# Side-chain swaps in a minibinder against a TldD/PmbA family protein

A loop-borne tryptophan marks one end of the site examined on the target, a TldD/PmbA family protein from Streptosporangiales. The site also takes in the last helix and tail of the chain shown, which may be one domain of the protein. All structures and binding outcomes here were computed, not measured.

Target sequence: MLDTLSCLEKFAAAARQHADLAVQRVSFDDPAYVSVRNRFSSTLAETVTCSQDGGFITSWGYRLGSTDNIEDAAARLAFLLAALPA

Starting binder, 92 residues: SFVKREVKRLKKVFKKYLSKKDYKKFEKKFDKKLKKIKDEKALERVVKKLSGLLEIWIDALEKSDNPEKIAKVVASLQLKHLDQYNRRAANQ

The two are predicted to dock like this:
């Protein structure tokens, strides 16, 4: 049985490594989720859940990656949300 | 040109998956926000990023039971990226 809460906590930690991202919330509600936003935007944000089969999923159903490689999943989220330099 | 070609490709994808009404709303907003980028090199970088984001999402659109829903989200994200860029450029 996959511990999805532990996976989400590790995902949040990985997201914090990206300078352009801010972790808004780690929620242990049912369902548990991590909310991440672009550090420089109030609207460039995404909610990520962890499926029992080991996927990190956005609120609109996009699979960011596997719990087997949390860093790659966080990097994909960073690409989706990261600001362009001016 | 790269910009004209890539913008046309982006619009073609959204036109395919959005309703006619939603596409017209998206196109109007997209063109307005894109026109604010006056520097040609900056415009190239922005369009390249938006094109790269779309490449990530195309697989999801093609496999989805409800591609219109995904297209709405992705279109919204494209506009939010333009808004964020324009806000940052205005502050520099």
């Amino acid at each position: 049985m996959l511990d999805t809460l532990s996976c989400l906590e590790k995902f949040a930690a990985a997201a914090r490594q990206h300078a352009d991202l801010a972790v808004q919330r780690v929620s242990f509600d049912d369902p548990a989720y991590v909310s991440v936003r672009n550090r420089f935007s109030s609207t460039l944000a995404e909610t990520v859940t962890c499926s029992q089969d080991g996927g990190f999923i956005t609120s609109w159903g996009y699979r960011l990656g596997s719990t087997d490689n949390i860093e790659d999943a966080a990097a994909r989220l960073a690409f989706l949300l990261a600001a362009l330099p001016a | 040109s790269f910009v004209k070609r890539e913008v046309k490709r982006l619009k073609k994808v959204f036109k395919k998956y959005l309703s006619k009404k939603d596409y017209k709303k998206f196109e109007k907003k997209f063109d307005k926000k894109l026109k604010k980028i006056k520097d040609e090199k900056a415009l190239e970088r922005v369009v390249k990023k938006l094109s790269g984001l779309l490449e990530i999402w195309i697989d999801a659109l093609e496999k989805s039971d409800n591609p219109e829903k995904i297209a709405k989200v992705v279109a919204s994200l494209q506009l939010k990226h333009l808004d964020q860029y324009n806000r940052r450029a205005a502050n520099q």

The binder engaged through its third and fourth helices. Helix 3 lay against target Tyr62, Phe79, Leu80 and Leu84, while helix 4 ran from target Trp60 past Leu44 to the tail.

## The paired helices at the interface

The first trial put isoleucine in place of binder His81, a helix 4 residue that touched target Leu44 and Leu81 and hydrogen-bonded to the Leu80 backbone. Affinity was estimated to be lower than that of the starting design, which was retained. The variant could not be placed reliably on the target, possibly because an isoleucine side chain cannot form hydrogen bonds.

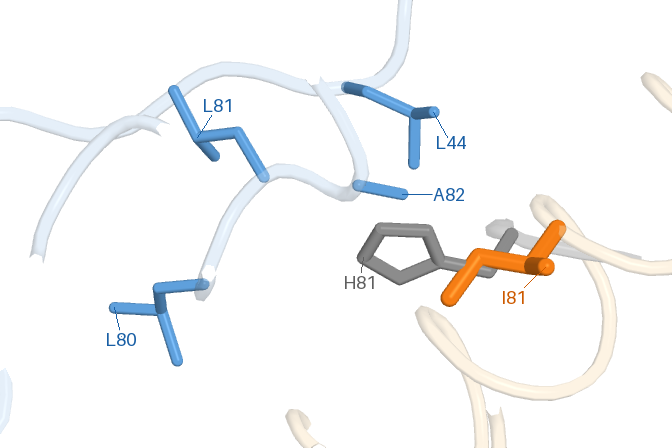
Isoleucine (orange) in place of binder His81 (gray), with target Leu44, Leu80, Leu81 and Ala82 in blue. Dashes in these pictures mark polar contacts in a single prediction; the text follows the consensus of the predictions, so the two can differ.

Next came valine in place of binder Trp57, which rested against target Trp60 and Leu80. After this swap the binder was predicted to bind far more tightly, and the variant became the best design so far. Val57 met target Tyr62, while binder Ile56 traded its packing on Tyr62 for a backbone hydrogen bond to it and gained contact with target Leu80. Removing the bulky ring probably let helix 3 settle more snugly.

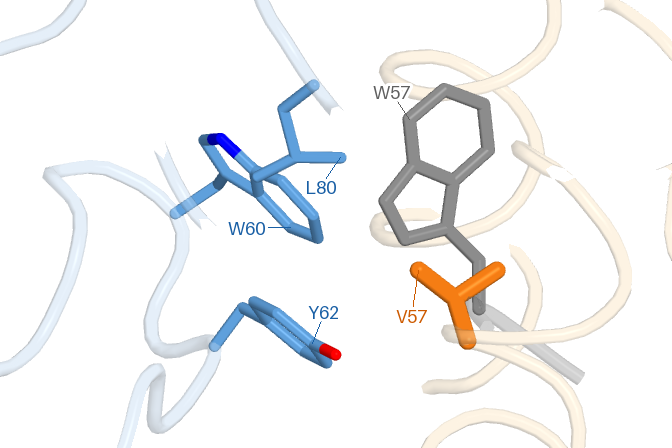
Valine in place of binder Trp57, with target Trp60, Tyr62 and Leu80.

Phenylalanine was tried in place of binder Arg45, which hydrogen-bonded to the backbone of target Ala86. On its own, the swap appeared neutral for predicted binding and was not kept. The ring only grazed target Leu84, suggesting that neither it nor the lost bond contributed much.

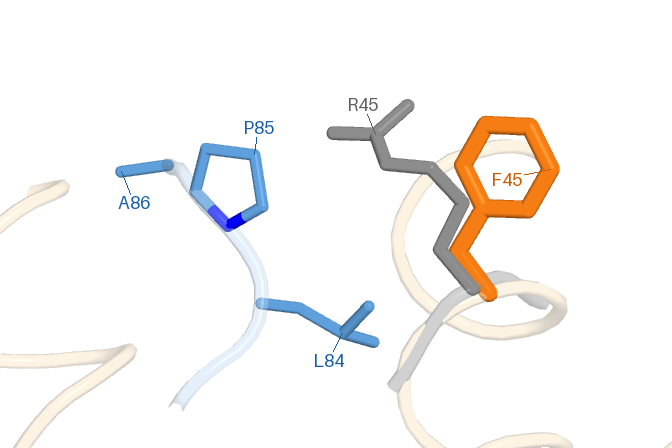
Phenylalanine in place of binder Arg45, with target Leu84, Pro85 and Ala86.

Tyrosine went in place of binder Lys80, which lay against target Thr43 and Leu44. Judged against the best design so far, it conferred greatly diminished predicted binding. Tyrosine retained only Leu44, while binder His81 lost target Leu81 and binder Gln84 lost target Leu44. The rigid ring may have displaced its neighbors along helix 4.

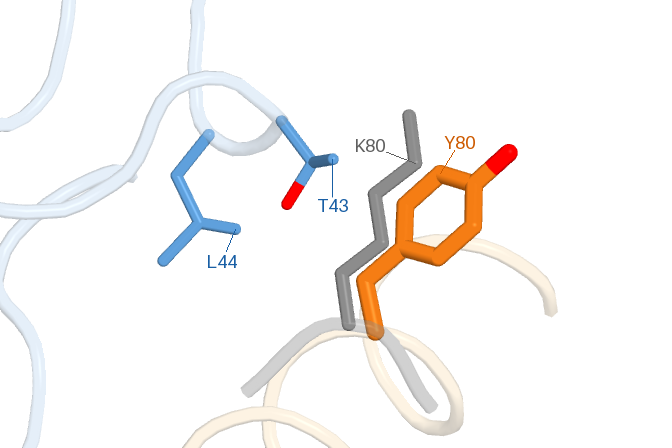
Tyrosine in place of binder Lys80, with target Thr43 and Leu44.

## Helix 3 and the target's last helix

Valine was tested in place of binder Leu53, which contacted target Phe79 and Leu80. Estimated affinity was close to that of the best design so far, so the swap was set aside. The shorter side chain reached only Phe79, implying that packing on Leu80 from here mattered little.

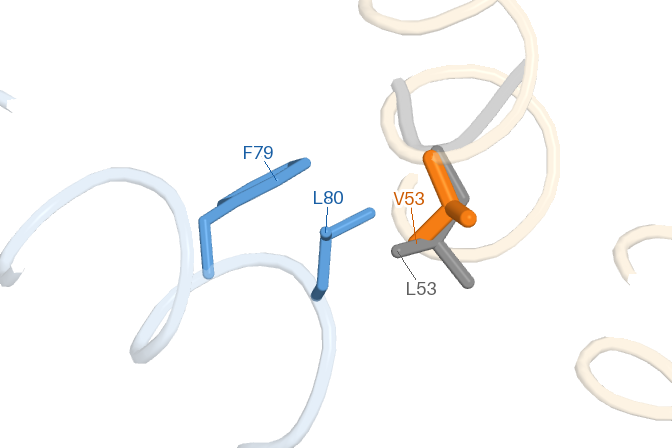
Valine in place of binder Leu53, with target Phe79 and Leu80.

The following trial put arginine in place of binder Val57, which sat against target Tyr62. The binder was then expected to bind far more loosely, and valine stayed. No dependable bound arrangement emerged. A long, charged side chain plausibly fitted poorly where a small nonpolar one had outperformed tryptophan.

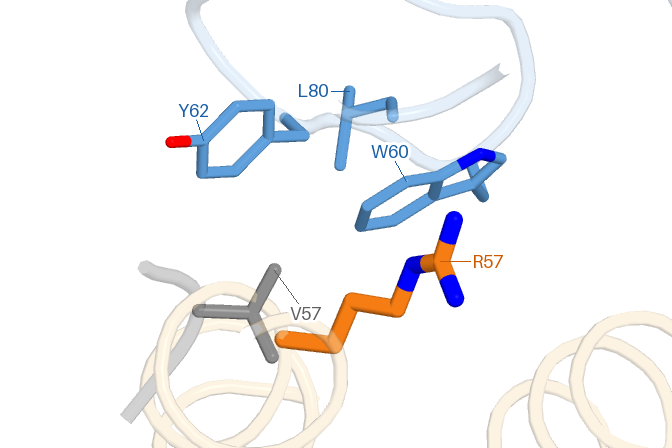
Arginine in place of binder Val57, with target Trp60, Tyr62 and Leu80.

Lysine was introduced in place of binder Leu53, still in contact with target Phe79 and Leu80. Taken alone, the swap appeared to favor binding in the model and was carried forward with Val57. Lys53 stayed against Phe79 and hydrogen-bonded to the backbones of target Phe79 and Ala82. Its amine probably capped the end of the target helix, where carbonyl oxygens lack partners, while its hydrocarbon stem stood in for leucine.

Nearby, binder Lys49 gave up its bond to target Phe79 and reached Pro85, and binder Leu50 met target Leu84. Binder His81 gained a bond to the target Ala82 backbone, while binder Gln84 lost target Ala83.

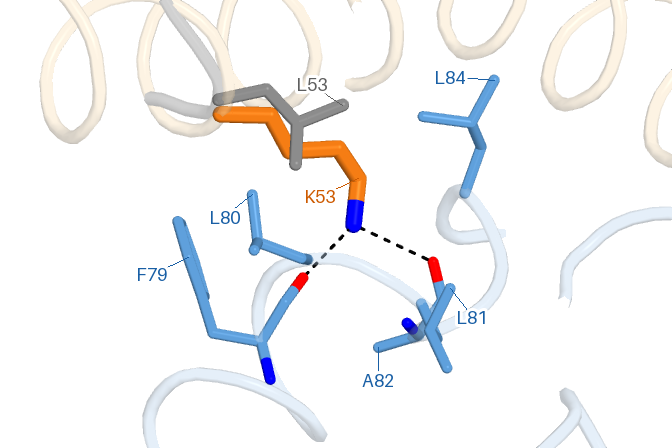
Lysine in place of binder Leu53, with target Phe79, Leu80, Ala82 and Leu84.

## Along the target's tail

Glutamate was placed at binder Leu50, which now leaned on target Leu84. Relative to the best design so far, this brought much weaker predicted binding. Glu50 held no lasting target contact. Bonds from binder Arg45 to target Ala86 and from binder Lys53 to target Phe79 disappeared, and new contacts at binder Val57 and Gln84 did not compensate. A carboxylate was probably a poor neighbor for the target's nonpolar leucine.

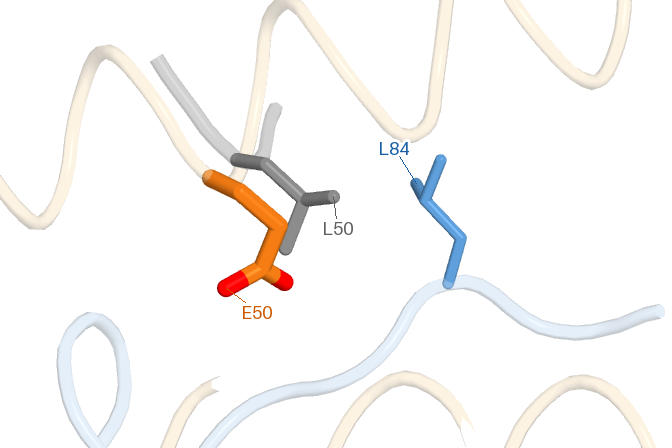
Glutamate in place of binder Leu50, with target Leu84.

Tryptophan was tried in place of binder Tyr85, which covered target Leu84, Pro85 and Ala86. Affinity was estimated to be about the same, and tyrosine remained. Trp85 lay on Leu84 and hydrogen-bonded to the Pro85 backbone, so the new bond may have offset the lost packing.

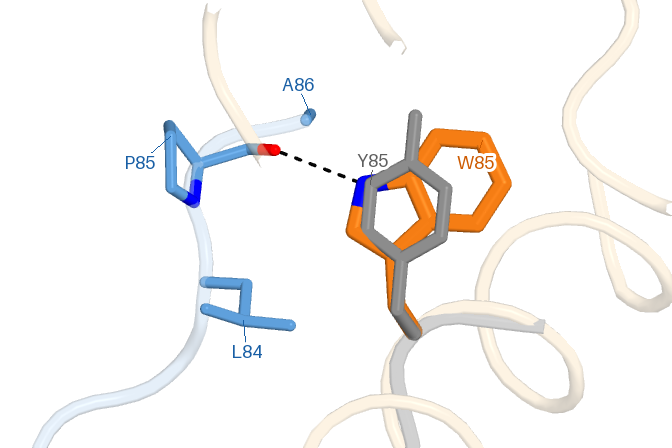
Tryptophan in place of binder Tyr85, with target Leu84, Pro85 and Ala86.

## The center and flanks of the site

Lysine went in place of binder His81, which by now touched target Leu44, Leu81 and Leu84 and bonded to the Leu80 and Ala82 backbones. After the swap, binding was predicted to be far looser. The modelled complex was too uncertain to supply contacts. Although lysine donates hydrogen bonds, it presumably could not reproduce the fit of a compact ring among leucines.

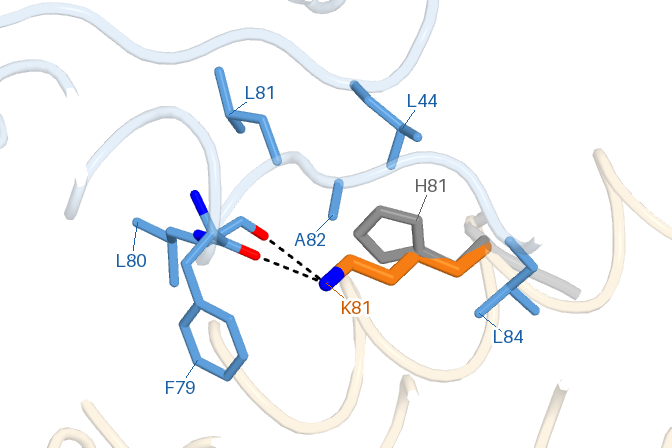
Lysine in place of binder His81, with target Leu44, Leu80, Leu81, Ala82 and Leu84.

Another trial put lysine in place of binder Ala60, which abutted target Tyr62. By itself, this appeared to disfavor modelled binding strongly. The binder's position on the target was left unresolved, and the space beside Tyr62 may have been too tight for a long, charged side chain.

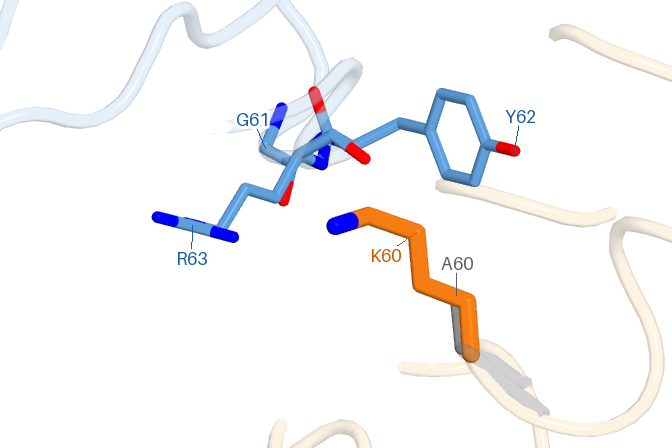
Lysine in place of binder Ala60, laid onto the earlier design's pose, with target Gly61, Tyr62 and Arg63.

Isoleucine in place of binder His81 was tested again, now with Val57 and Lys53 present and the histidine bonded to target Leu80 and Ala82. Against the best design so far, it conferred sharply diminished predicted binding. Ile81 touched target Leu44 and Leu84 but made no hydrogen bonds, and binder Arg45 and Lys49 also lost contacts, despite gains at binder Val57 and Gln84. Nonpolar packing alone seemed unable to replace histidine.

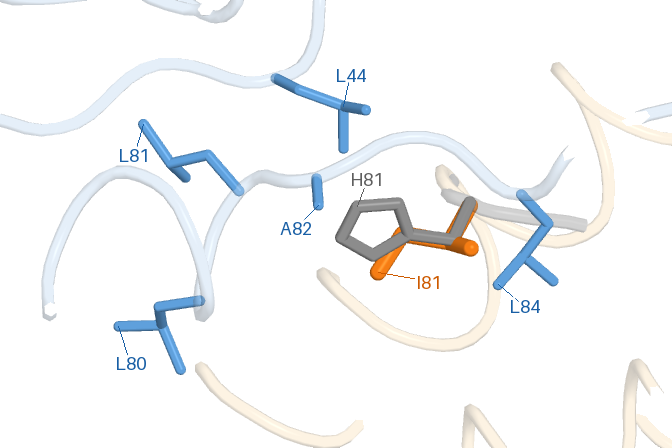
Isoleucine in place of binder His81, with target Leu44, Leu80, Leu81, Ala82 and Leu84.

## Around target Leu84 and Phe79

Phenylalanine was introduced in place of binder Val46, which nestled against target Leu84. Estimated affinity fell far below that of the best design so far. No trustworthy complex was obtained, but the larger ring may have crowded a leucine already surrounded by binder side chains.

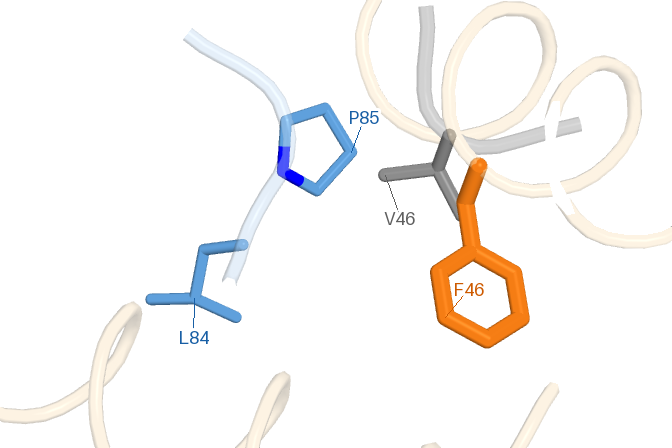
Phenylalanine in place of binder Val46, with target Leu84 and Pro85.

Alanine went in place of binder Gly52, which only skimmed target Phe79. The binder was expected to bind much as before, and glycine was retained. The added methyl group met Phe79 and binder Lys69 reached target Trp60, but binder Lys49 lost Phe79. These changes may have cancelled out.

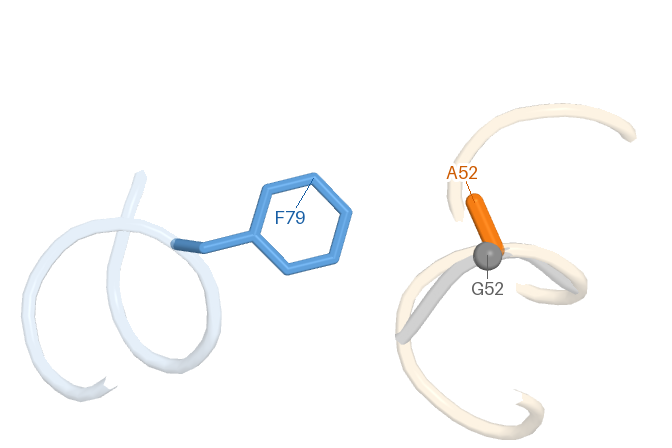
Alanine in place of binder Gly52, with target Phe79.

Lysine was tested in place of binder Leu82, which had only glancing contact with target Leu84. Taken on its own, the swap appeared highly unfavorable to predicted binding. The variant had no reliable placement, and so faint an original contact did not explain the size of the loss.

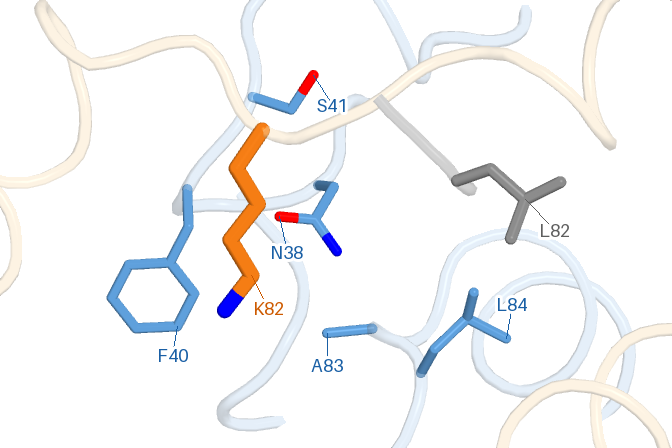
Lysine in place of binder Leu82, laid onto the earlier design's pose, with target Phe40, Ser41, Ala83 and Leu84.

Tyrosine followed in place of the same binder Leu82, at the edge of target Leu84. Compared with the best design so far, it gave much poorer computed binding. The bound arrangement was again uncertain. With both a charged and an aromatic replacement disfavored, leucine may have suited a confined space or supported the binder's own fold.

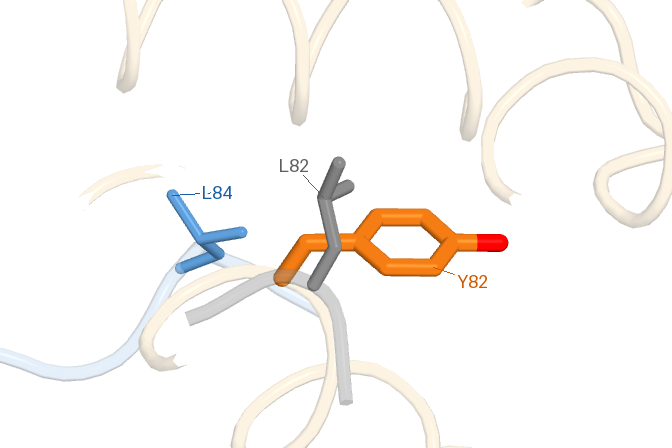
Tyrosine in place of binder Leu82, laid onto the earlier design's pose, with target Leu84.

## Helix 4 and target Trp60

Glutamate was tried in place of binder Leu77, which lightly brushed target Leu44, Glu46 and Trp60. The variant's affinity was estimated to be far lower. Its position on the target could not be established. Partial burial of a negative charge, or repulsion from target Glu46, could have been responsible.

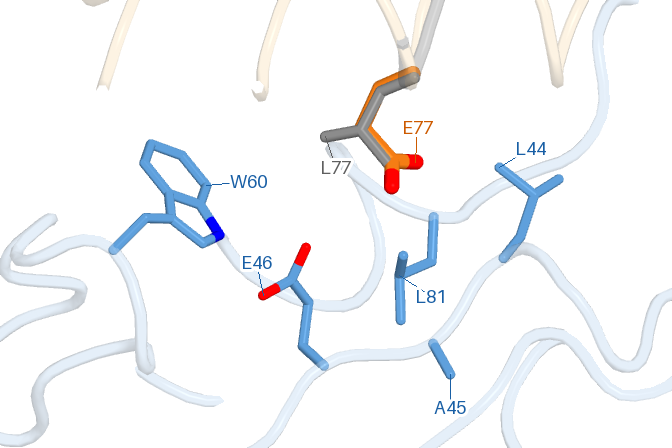
Glutamate in place of binder Leu77, laid onto the earlier design's pose, with target Leu44, Glu46 and Trp60.

Isoleucine went in place of binder Val73, which rested on target Trp60. After this swap the binder was predicted to bind more loosely, and the change was dropped. Ile73 still lay on Trp60, so the contacts offered no explanation, although the extra bulk may have crowded the ring.

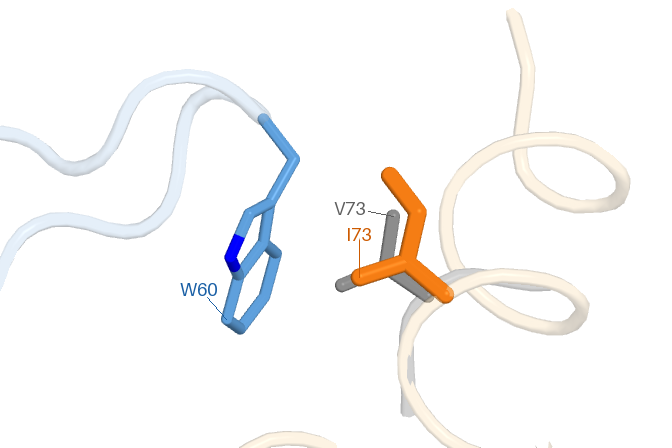
Isoleucine in place of binder Val73, with target Trp60.

Glycine was then put in place of binder Val73, the same neighbor of target Trp60. On its own, this appeared to favor predicted binding, and it was kept. Gly73 scarcely reached the ring, but binder Lys69 gained target Trp60, binder Ile70 gained target Gly61, and binder Ile56 gained target Arg76. Binder Lys80 lost its contacts with target Thr43 and Leu44. Although glycine usually destabilizes helices, the room it left probably let the target loop approach more closely.

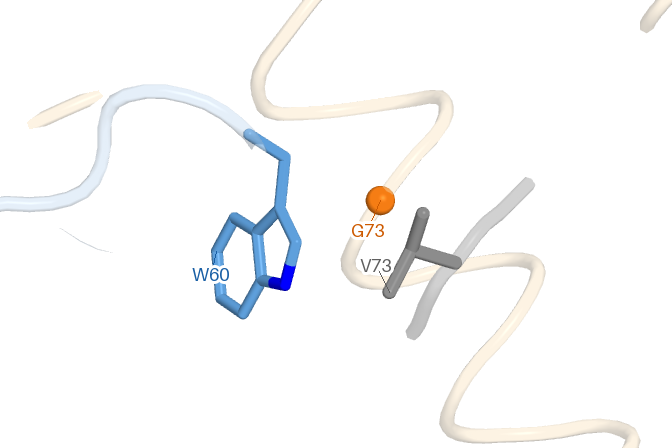
Glycine in place of binder Val73, with target Trp60.

## The interface as a whole

The best design overall combined Lys53, Val57 and Gly73, and its predicted binding was far stronger than that of the start.

Final sequence: SFVKREVKRLKKVFKKYLSKKDYKKFEKKFDKKLKKIKDEKALERVVKKLSGKLEIVIDALEKSDNPEKIAKGVASLQLKHLDQYNRRAANQ

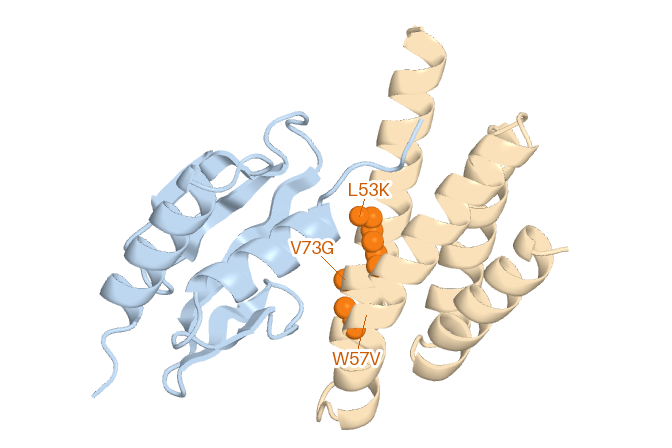
The whole final complex, with the target pale blue, the binder pale orange and side chains that differ from the start as orange spheres.

The predictions favored a binder that offered hydrogen bonds to the backbone at the end of the target's last helix, within largely nonpolar surroundings. Binder Lys53 and His81 filled that role, and neither isoleucine nor lysine could replace the histidine. Around target Leu84, the preferred binder residues were the aliphatic Val46, Leu50 and Leu82, with either tyrosine or tryptophan at position 85.

Facing the target loop bearing Trp60 and Tyr62, the predictions favored small binder residues: valine at 57, alanine at 60 and glycine at 73, with neighboring Ile56, Lys69, Ile70 and Val74 supplying further contact. Binder positions 45 and 52 tolerated the swaps tried. The changes to avoid in the binder, by the same predictions, were added bulk at 46, 57, 60 and 73, tyrosine at 80 or 82, negative charge at 50 or 77, and positive charge at 57, 60 or 82.